Scientist: What is the target, and where does the binder sit on it?

Colleague: It is the UPF0102 protein MACH26_07440 from Planctobacterium marinum. The site is mainly one helix and the loop that follows it, and a 93-residue minibinder lies against it with its first two helices. All structures and outcomes here are computed predictions, with no experimental check.

Scientist: The target sequence is: MISGMKARLNGIWAEKKARSYLIKQGLTFVSANYHCRWGEIDLIFKEQEQWVFVEVKSKLNRNFGDAEASYTKSKQQKLHKAIMFWLAQKQMNAELTSFRIDLLAINDKQISWHKNVY

The starting binder is: NERLKKYYRQRILKLRLAIQAAFYYIRVYKREKKEGKGDSKELSEKIKELRKSLKELKERKKFYFKLLKALGEDVEKEEKEQEKEEEEEEEAQ

Co-folded model of the target and the binder:
């Protein structure tokens, strides 16, 4: 019970930290927590003409590499589907819209920002 | 050629997802128009833009299937099945 609540709070903390970090890096915040039937997008930013879809991974441990290594192809495909639905909802053609996917892996000590991962 | 085949297949998958998303929102906005929800003129424009996108996405997907065939892949059945799905979705609209 307490561990489940702690994990949920760590997820909220990680998302807030990721958002603040990316704003400081010069990205323009657009939206958070987009949901559709087939998937979700944690954070959406704009950098000049390019949309930046951000996946936030949080692990409560000292091993930053474990958070990055746990990302799977199944999660990648679900994220791509959610992005396609987000773009369509905005009447944007995916073949004519410049976008990228970034991964932020966060623990209590470090942020690791991996650009254009898919 | 295996790397190129994999790339073209990934492009086709992403285009298929984009086509599915376009059909979904066309259906949503047509339903909203029929139910009198929101601005009918704005919904018509959204549908028009999605139909334009849909045409472009289908043509691009055909292009990647053509590239796979040029590399010797036997994809005729897969392509025809996807075209049939798209035709059925258009008729249901």
């Amino acid at each position: 019970m307490i561990s489940g609540m702690k994990a949920r709070l760590n997820g909220i903390w990680a998302e807030k930290k990721a958002r603040s970090y990316l704003i400081k890096q010069g990205l323009t915040f657009v939206s958070a927590n987009y949901h559709c039937r087939w998937g979700e997008i944690d954070l959406i930013f704009k950098e000049q003409e390019q949309w930046v879809f951000v996946e936030v991974k949080s692990k409560l441990n000292r091993n930053f590499g474990d958070a990055e290594a746990s990302y799977t192809k199944s999660k990648q495909q679900k994220l791509h589907k959610a992005i396609m639905f987000w773009l369509a909802q905005k009447q944007m053609n995916a073949e004519l819209t410049s976008f990228r996917i970034d991964l932020l892996a966060i623990n209590d000590k470090q942020i690791s920002w991996h650009k254009n991962v898919y | 050629n295996e790397r190129l085949k994999k790339y073209y297949r990934q492009r086709i998958l992403k285009l298929r997802l984009a086509i599915q998303a376009a059909f979904y929102y066309i259906r949503v906005y047509k339903r909203e128009k029929k139910e009198g929800k929101g601005d009918s003129k704005e919904l018509s424009e959204k549908i028009k833009e999605l139909r334009k996108s849909l045409k472009e996405l289908k043509e691009r997907k055909k292009f990647y299937f053509k590239l796979l065939k040029a590399l010797g892949e036997d994809v005729e059945k897969e392509e025809k099945e996807q075209e049939k799905e798209e035709e059925e979705e258009e008729e249901a609209q």

What happens in the first step, with the binder changes Y25→Q and E56→H?

Colleague: The variant is far inferior to the starting design by the score. On binder helix 1, Y25 rests against the target's F85, A88 and Q89, while E56 on helix 2 hydrogen-bonds to target N93. With both replaced, the binder has no reliable placement. Losing the ring may matter, but the two effects can't be separated.

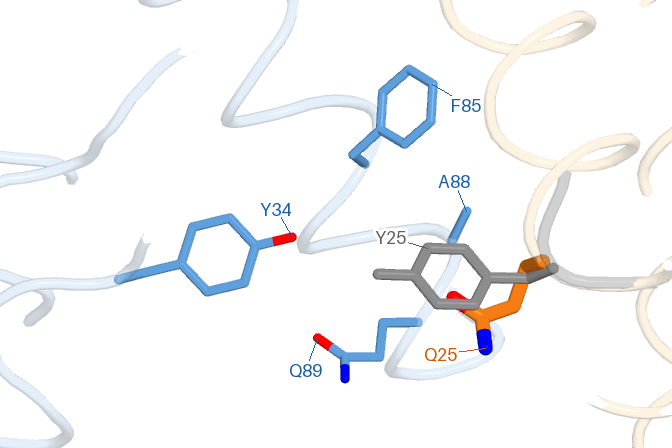
Y25→Q overlaid on the earlier pose, with the old side chain gray, the new one orange, and target Y34, F85, A88 and Q89 blue. These views use one predicted model apiece and draw its polar contacts as dashes; the description keeps to bonds found in a majority of the models.

Scientist: What about A22→S with K46→E?

Colleague: By the score, that is much inferior to the start. Binder A22 only grazes target A88, and K46 on helix 2 leans on target Q91. The changes add a hydroxyl and reverse a charge, and the resulting pose is too uncertain to show which does the harm.

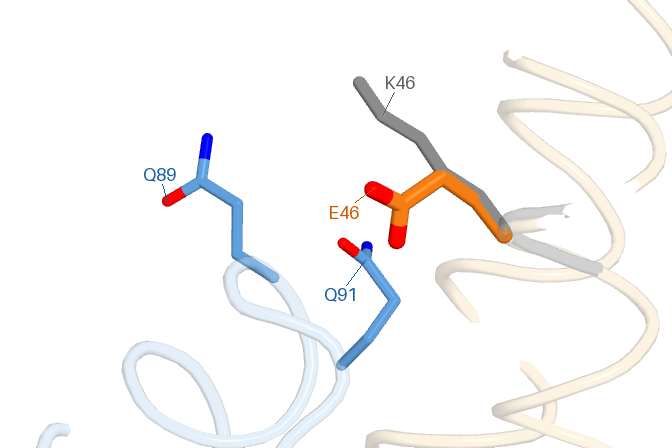
K46→E laid onto the earlier pose, beside target Q89 and Q91.

Scientist: How does L17→S with Y24→N fare?

Colleague: It is far inferior too. Binder L17 lies against the target's K81 and M84, and binder Y24 against W38 and F85. Small polar replacements would leave those largely nonpolar surfaces uncovered, which may be why no dependable pose emerges.

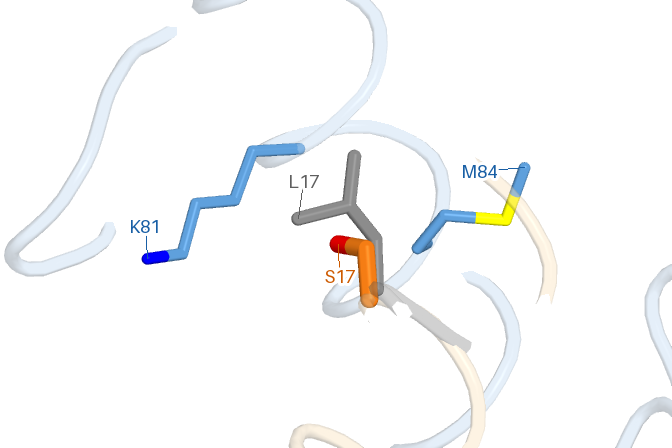
L17→S superimposed on the earlier pose, with target K81 and M84.

Scientist: And Y25→L together with K80→E?

Colleague: The score makes it greatly inferior to the start, and its position is unresolved. Leucine is hydrophobic but lacks the flat ring that Y25 sets against target F85, A88 and Q89. Binder K80, on helix 3, has no consistent contact with the target, so suspicion falls on position 25, though the charge reversal could contribute.

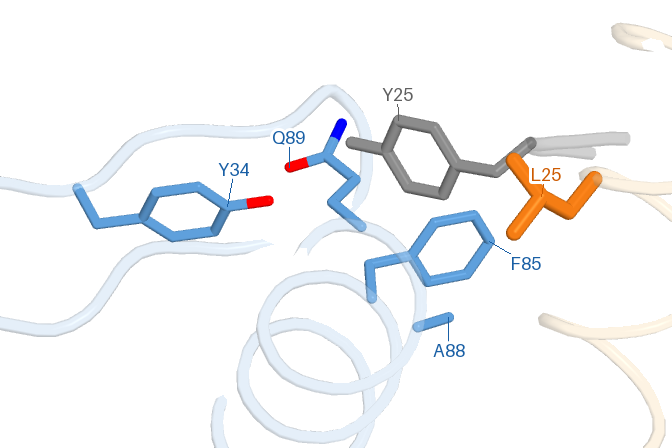
Y25→L among target Y34, F85, A88 and Q89.

Scientist: What comes of K14→L and A21→K?

Colleague: A design far inferior by the score, with no settled pose. In the start, binder K14 touches target H80 and M84, and A21 tucks its methyl group against M84 and F85. A long, charged lysine probably fits badly there, although the change at 14 clouds the reading.

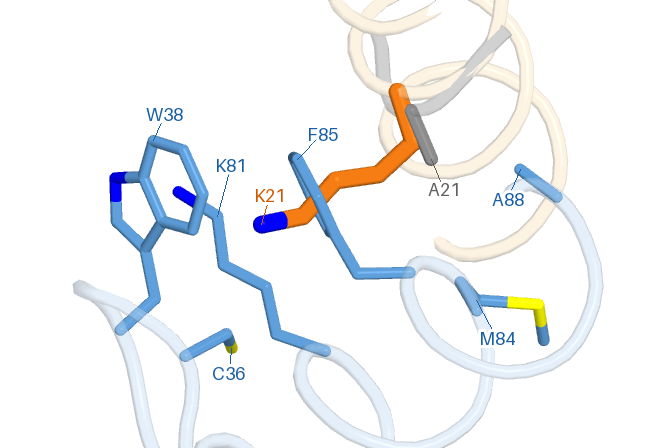
A21→K on the earlier pose, near target W38, K81, M84 and F85.

Scientist: Suppose the changes are L15→Q and A21→D?

Colleague: That pair is inferior by a wide margin, so the start remains the running best. Binder L15 originally contacts target E95, and the variant's contacts can't be assigned. Aspartate at 21 would bring a charge against target M84 and F85, and stripping water from a charge is generally costly.

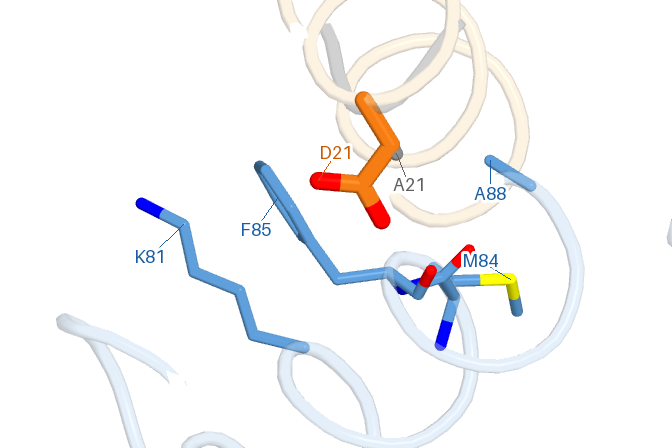
A21→D overlaid on the earlier pose, with target K81, M84, F85 and A88.

Scientist: What does L17→F do alone?

Colleague: It is superior by the score and becomes the running best. Phenylalanine keeps leucine's contacts with target K81 and M84 and also reaches H80. Nearby, binder Q20 gains a hydrogen bond to target K81. The broader ring seems to cover this face of the target helix more fully.

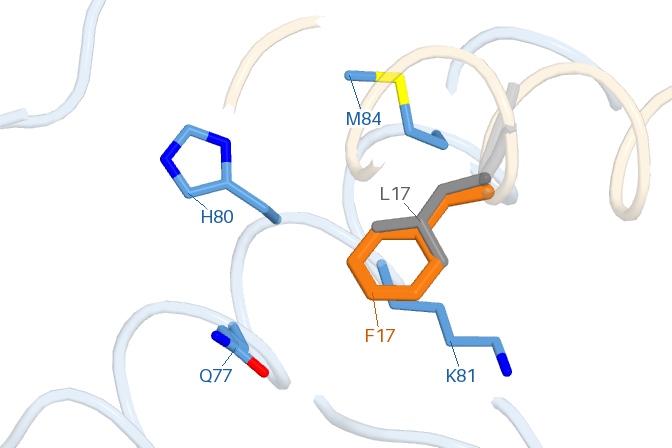
L17→F beside target Q77, H80, K81 and M84.

Scientist: With F17 carried forward, how about L13→F and A21→D?

Colleague: The result is far inferior to the running best. Binder L13 had been touching target Q77, and A21 the target's M84 and F85, but now the binder can't be placed with confidence. Aspartate at 21 has fared badly with different partners, which points toward it without isolating it.

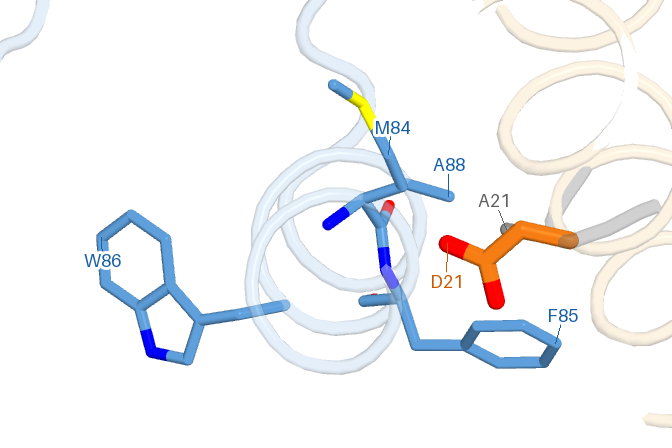
A21→D laid onto the earlier pose, near target M84, F85, W86 and A88.

Scientist: And the single change Y25→R?

Colleague: Much inferior by the score, and here one position is responsible. Tyrosine's contacts with target F85, A88 and Q89 give way to an undefined pose. Arginine is large, but its flexible, charged side chain presumably suits this mostly nonpolar patch less well than a ring does.

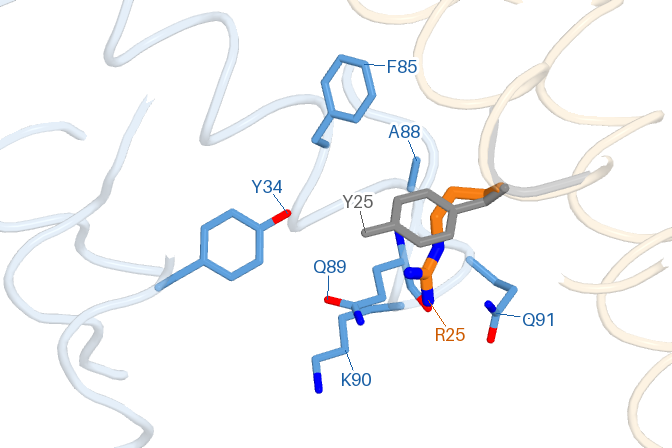
Y25→R on the earlier pose, with target Y34, F85, A88, Q89, K90 and Q91.

Scientist: Where does A18→Y with K46→Q land?

Colleague: It comes out far inferior, without a trustworthy pose. Binder A18 sits against target M84, and binder K46 against Q91. Tyrosine may be too bulky for a place where the helices approach closely, but the change at 46 can't be excluded.

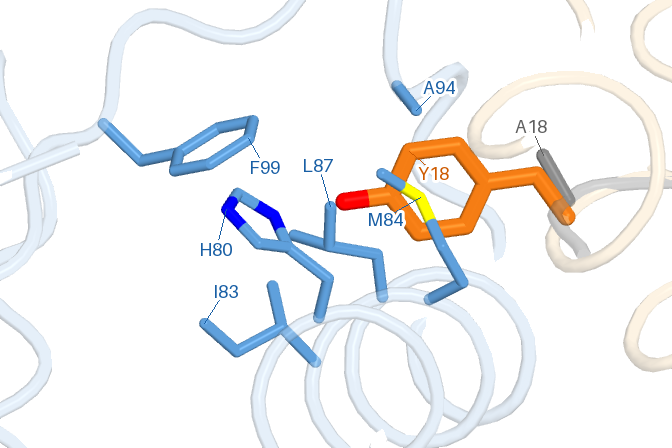
A18→Y superimposed on the earlier pose, among target H80, I83, M84 and L87.

Scientist: What about A21→W plus Y29→T?

Colleague: By the score, this step is also greatly inferior. Binder Y29, on helix 1, had hydrogen-bonded to target Q91 and the backbone of Q89, and threonine is much shorter. Tryptophan at 21 would probably crowd target M84 and F85. No clear pose remains to distinguish those explanations.

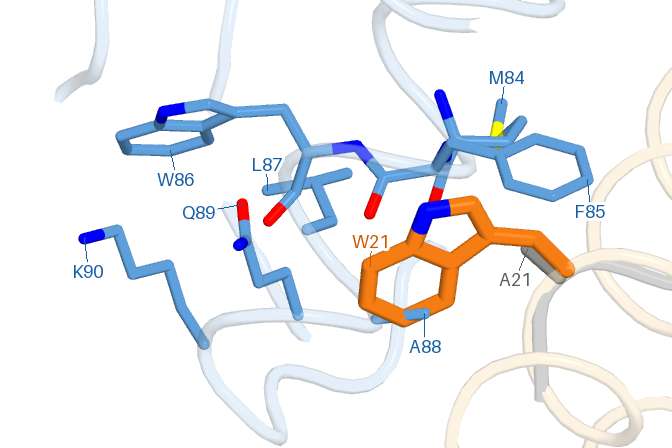
A21→W overlaid on the earlier pose, near target M84, F85, A88 and Q89.

Scientist: How do Y29→F and S53→N turn out?

Colleague: Together they are superior by the score, and both join F17 in the running best. Without its hydroxyl, binder residue 29 loses its hydrogen bonds and only brushes target Q89 and Q91. On helix 2, N53 keeps serine's contact with target N93 and adds a hydrogen bond to the backbone of Q91. The longer amide plausibly reaches the loop better, though neither change can take the credit alone.

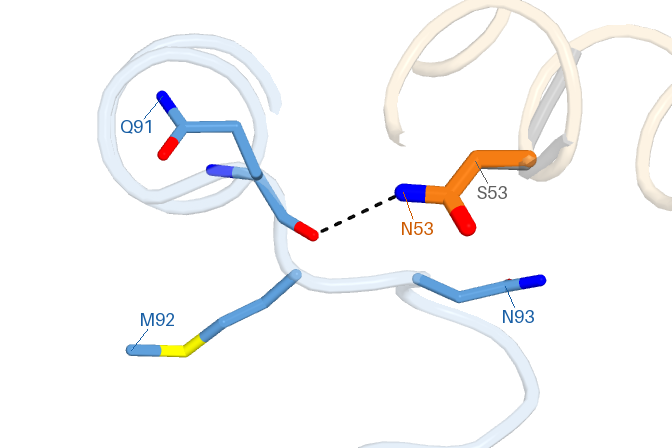
S53→N alongside target Q91, M92 and N93.

Scientist: What if F17→L and N53→S restore those original residues?

Colleague: The design is inferior to the running best, so F17 and N53 stay. In the running best, F17 touches target Q77 as well as H80, K81 and M84, whereas leucine misses Q77. Serine still meets target N93 but lacks the backbone bond to Q91. Binder L13 also loses target Q77, and binder Q20 its bond to K81, so the cost may come from both ends of the site.

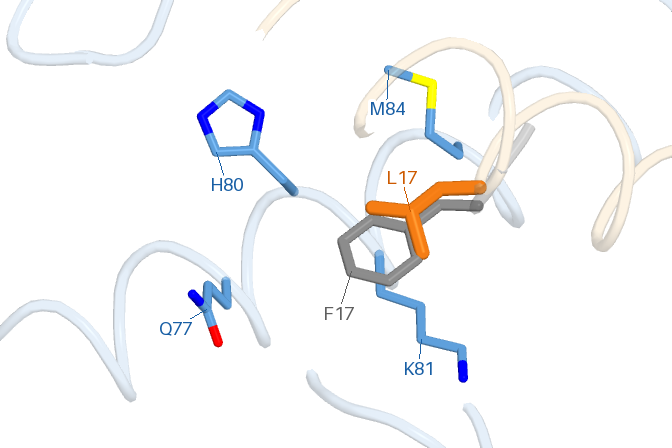
F17→L with target Q77, H80, K81 and M84.

Scientist: And Y25→W combined with E49→Q?

Colleague: They are about level with the running best by the score, and neither is kept. Tryptophan still lies against target A88 and Q89, and trades tyrosine's packing with F85 for a hydrogen bond to that residue's backbone. On binder helix 2, residue 49 touches target Q91 whether charged or neutral.

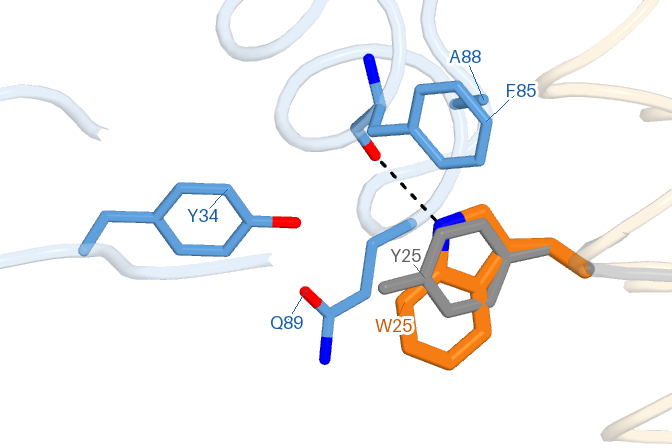
Y25→W near target Y34, F85, A88 and Q89.

Scientist: What follows from L13→V and A21→L?

Colleague: A far inferior design, with no reliable placement. Valine shortens the binder side chain that meets target Q77, while leucine enlarges the one facing M84 and F85. Since leucine is nonpolar, size may be the limit at 21. That fits every replacement tried there, though each comes with a second change.

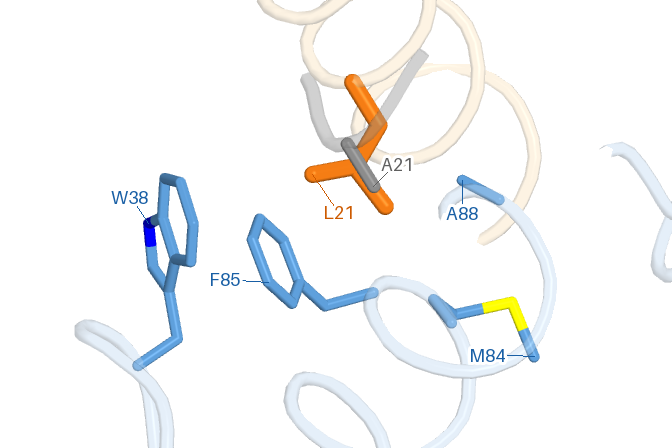
A21→L among target W38, M84, F85 and A88.

Scientist: How does Y25→W do by itself?

Colleague: The score is essentially unchanged, and Y25 stays. Tryptophan again bonds to the backbone of target F85 and rests on A88 and Q89. Another aromatic side chain is therefore tolerated, and the earlier change at binder 49 apparently matters little.

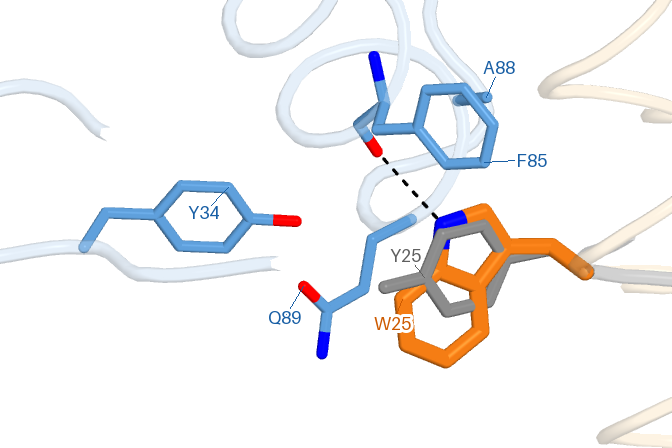
Y25→W as a single change, with target Y34, F85, A88 and Q89.

Scientist: What about F17→Y?

Colleague: It roughly ties by the score, so F17 is retained. Tyrosine covers target H80, K81 and M84 but not Q77. The ring seems to be the useful feature, with no evident benefit from the hydroxyl and little dependence on this residue touching Q77.

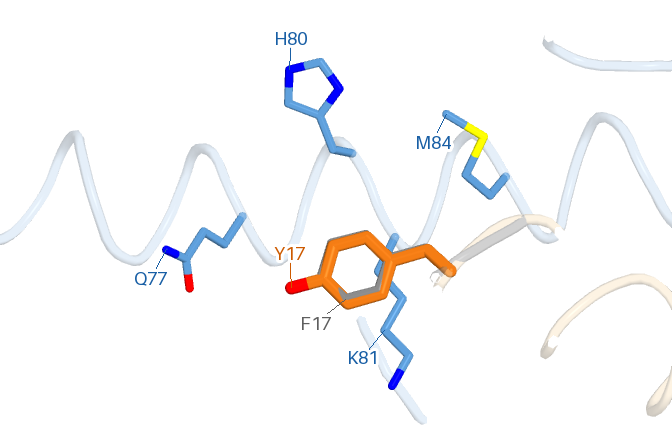
F17→Y beside target Q77, H80, K81 and M84.

Scientist: And Y25→A?

Colleague: That is inferior by the score and isn't kept. Alanine touches target A88 but no longer reaches F85 or Q89, and binder Q20 loses its hydrogen bond to target K81. The pose survives, unlike in the variants with glutamine, leucine or arginine here. Those come from earlier designs, so this one may simply withstand losing the ring better.

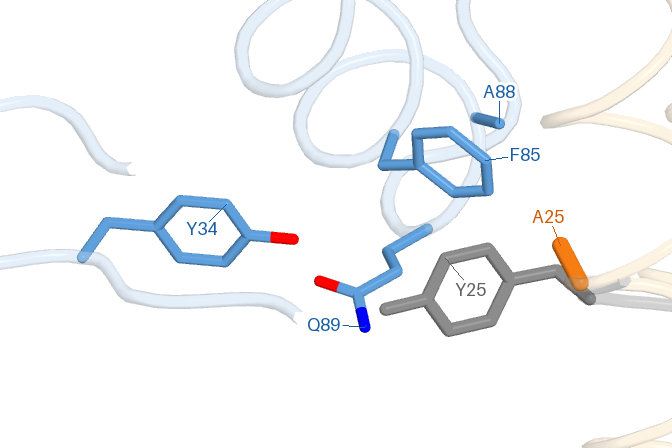
Y25→A with target Y34, F85, A88 and Q89.

Scientist: Which design is best overall?

Colleague: The one carrying L17→F, Y29→F and S53→N. It is far superior to the start by the score, and its interface is predicted with confidence. Its sequence is: NERLKKYYRQRILKLRFAIQAAFYYIRVFKREKKEGKGDSKELSEKIKELRKNLKELKERKKFYFKLLKALGEDVEKEEKEQEKEEEEEEEAQ

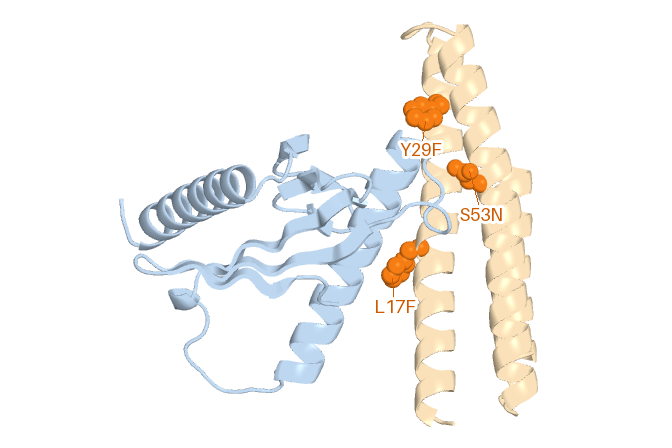
The whole final complex, with the target pale blue, the binder pale orange, and the changed side chains F17, F29 and N53 as orange spheres.

Scientist: So what does this target want from a binder?

Colleague: The predictions favor a binder helix that combines aromatic rings with small residues against the target helix. Phenylalanine or tyrosine at binder 17 covers target H80, K81 and M84, and tyrosine or tryptophan at 25 meets F85, A88 and Q89. Binder Y24 lies on target W38 and F85, while the alanines at 18 and 21 sit close against M84.

Around that core, the favored design makes polar contacts: binder Q20 to target K81, N53 to the backbone of Q91, and E56 to N93, with salt bridges from binder R11 and R60 to target E95. The hydrogen bonds from binder 29 appear dispensable, at least alongside N53.

The predictions disfavor removing the ring at binder 25. Less certainly, because the evidence comes from paired changes, they also disfavor small polar residues at 17 and 24, bulk at 18, and anything larger than alanine at 21, whether charged or nonpolar.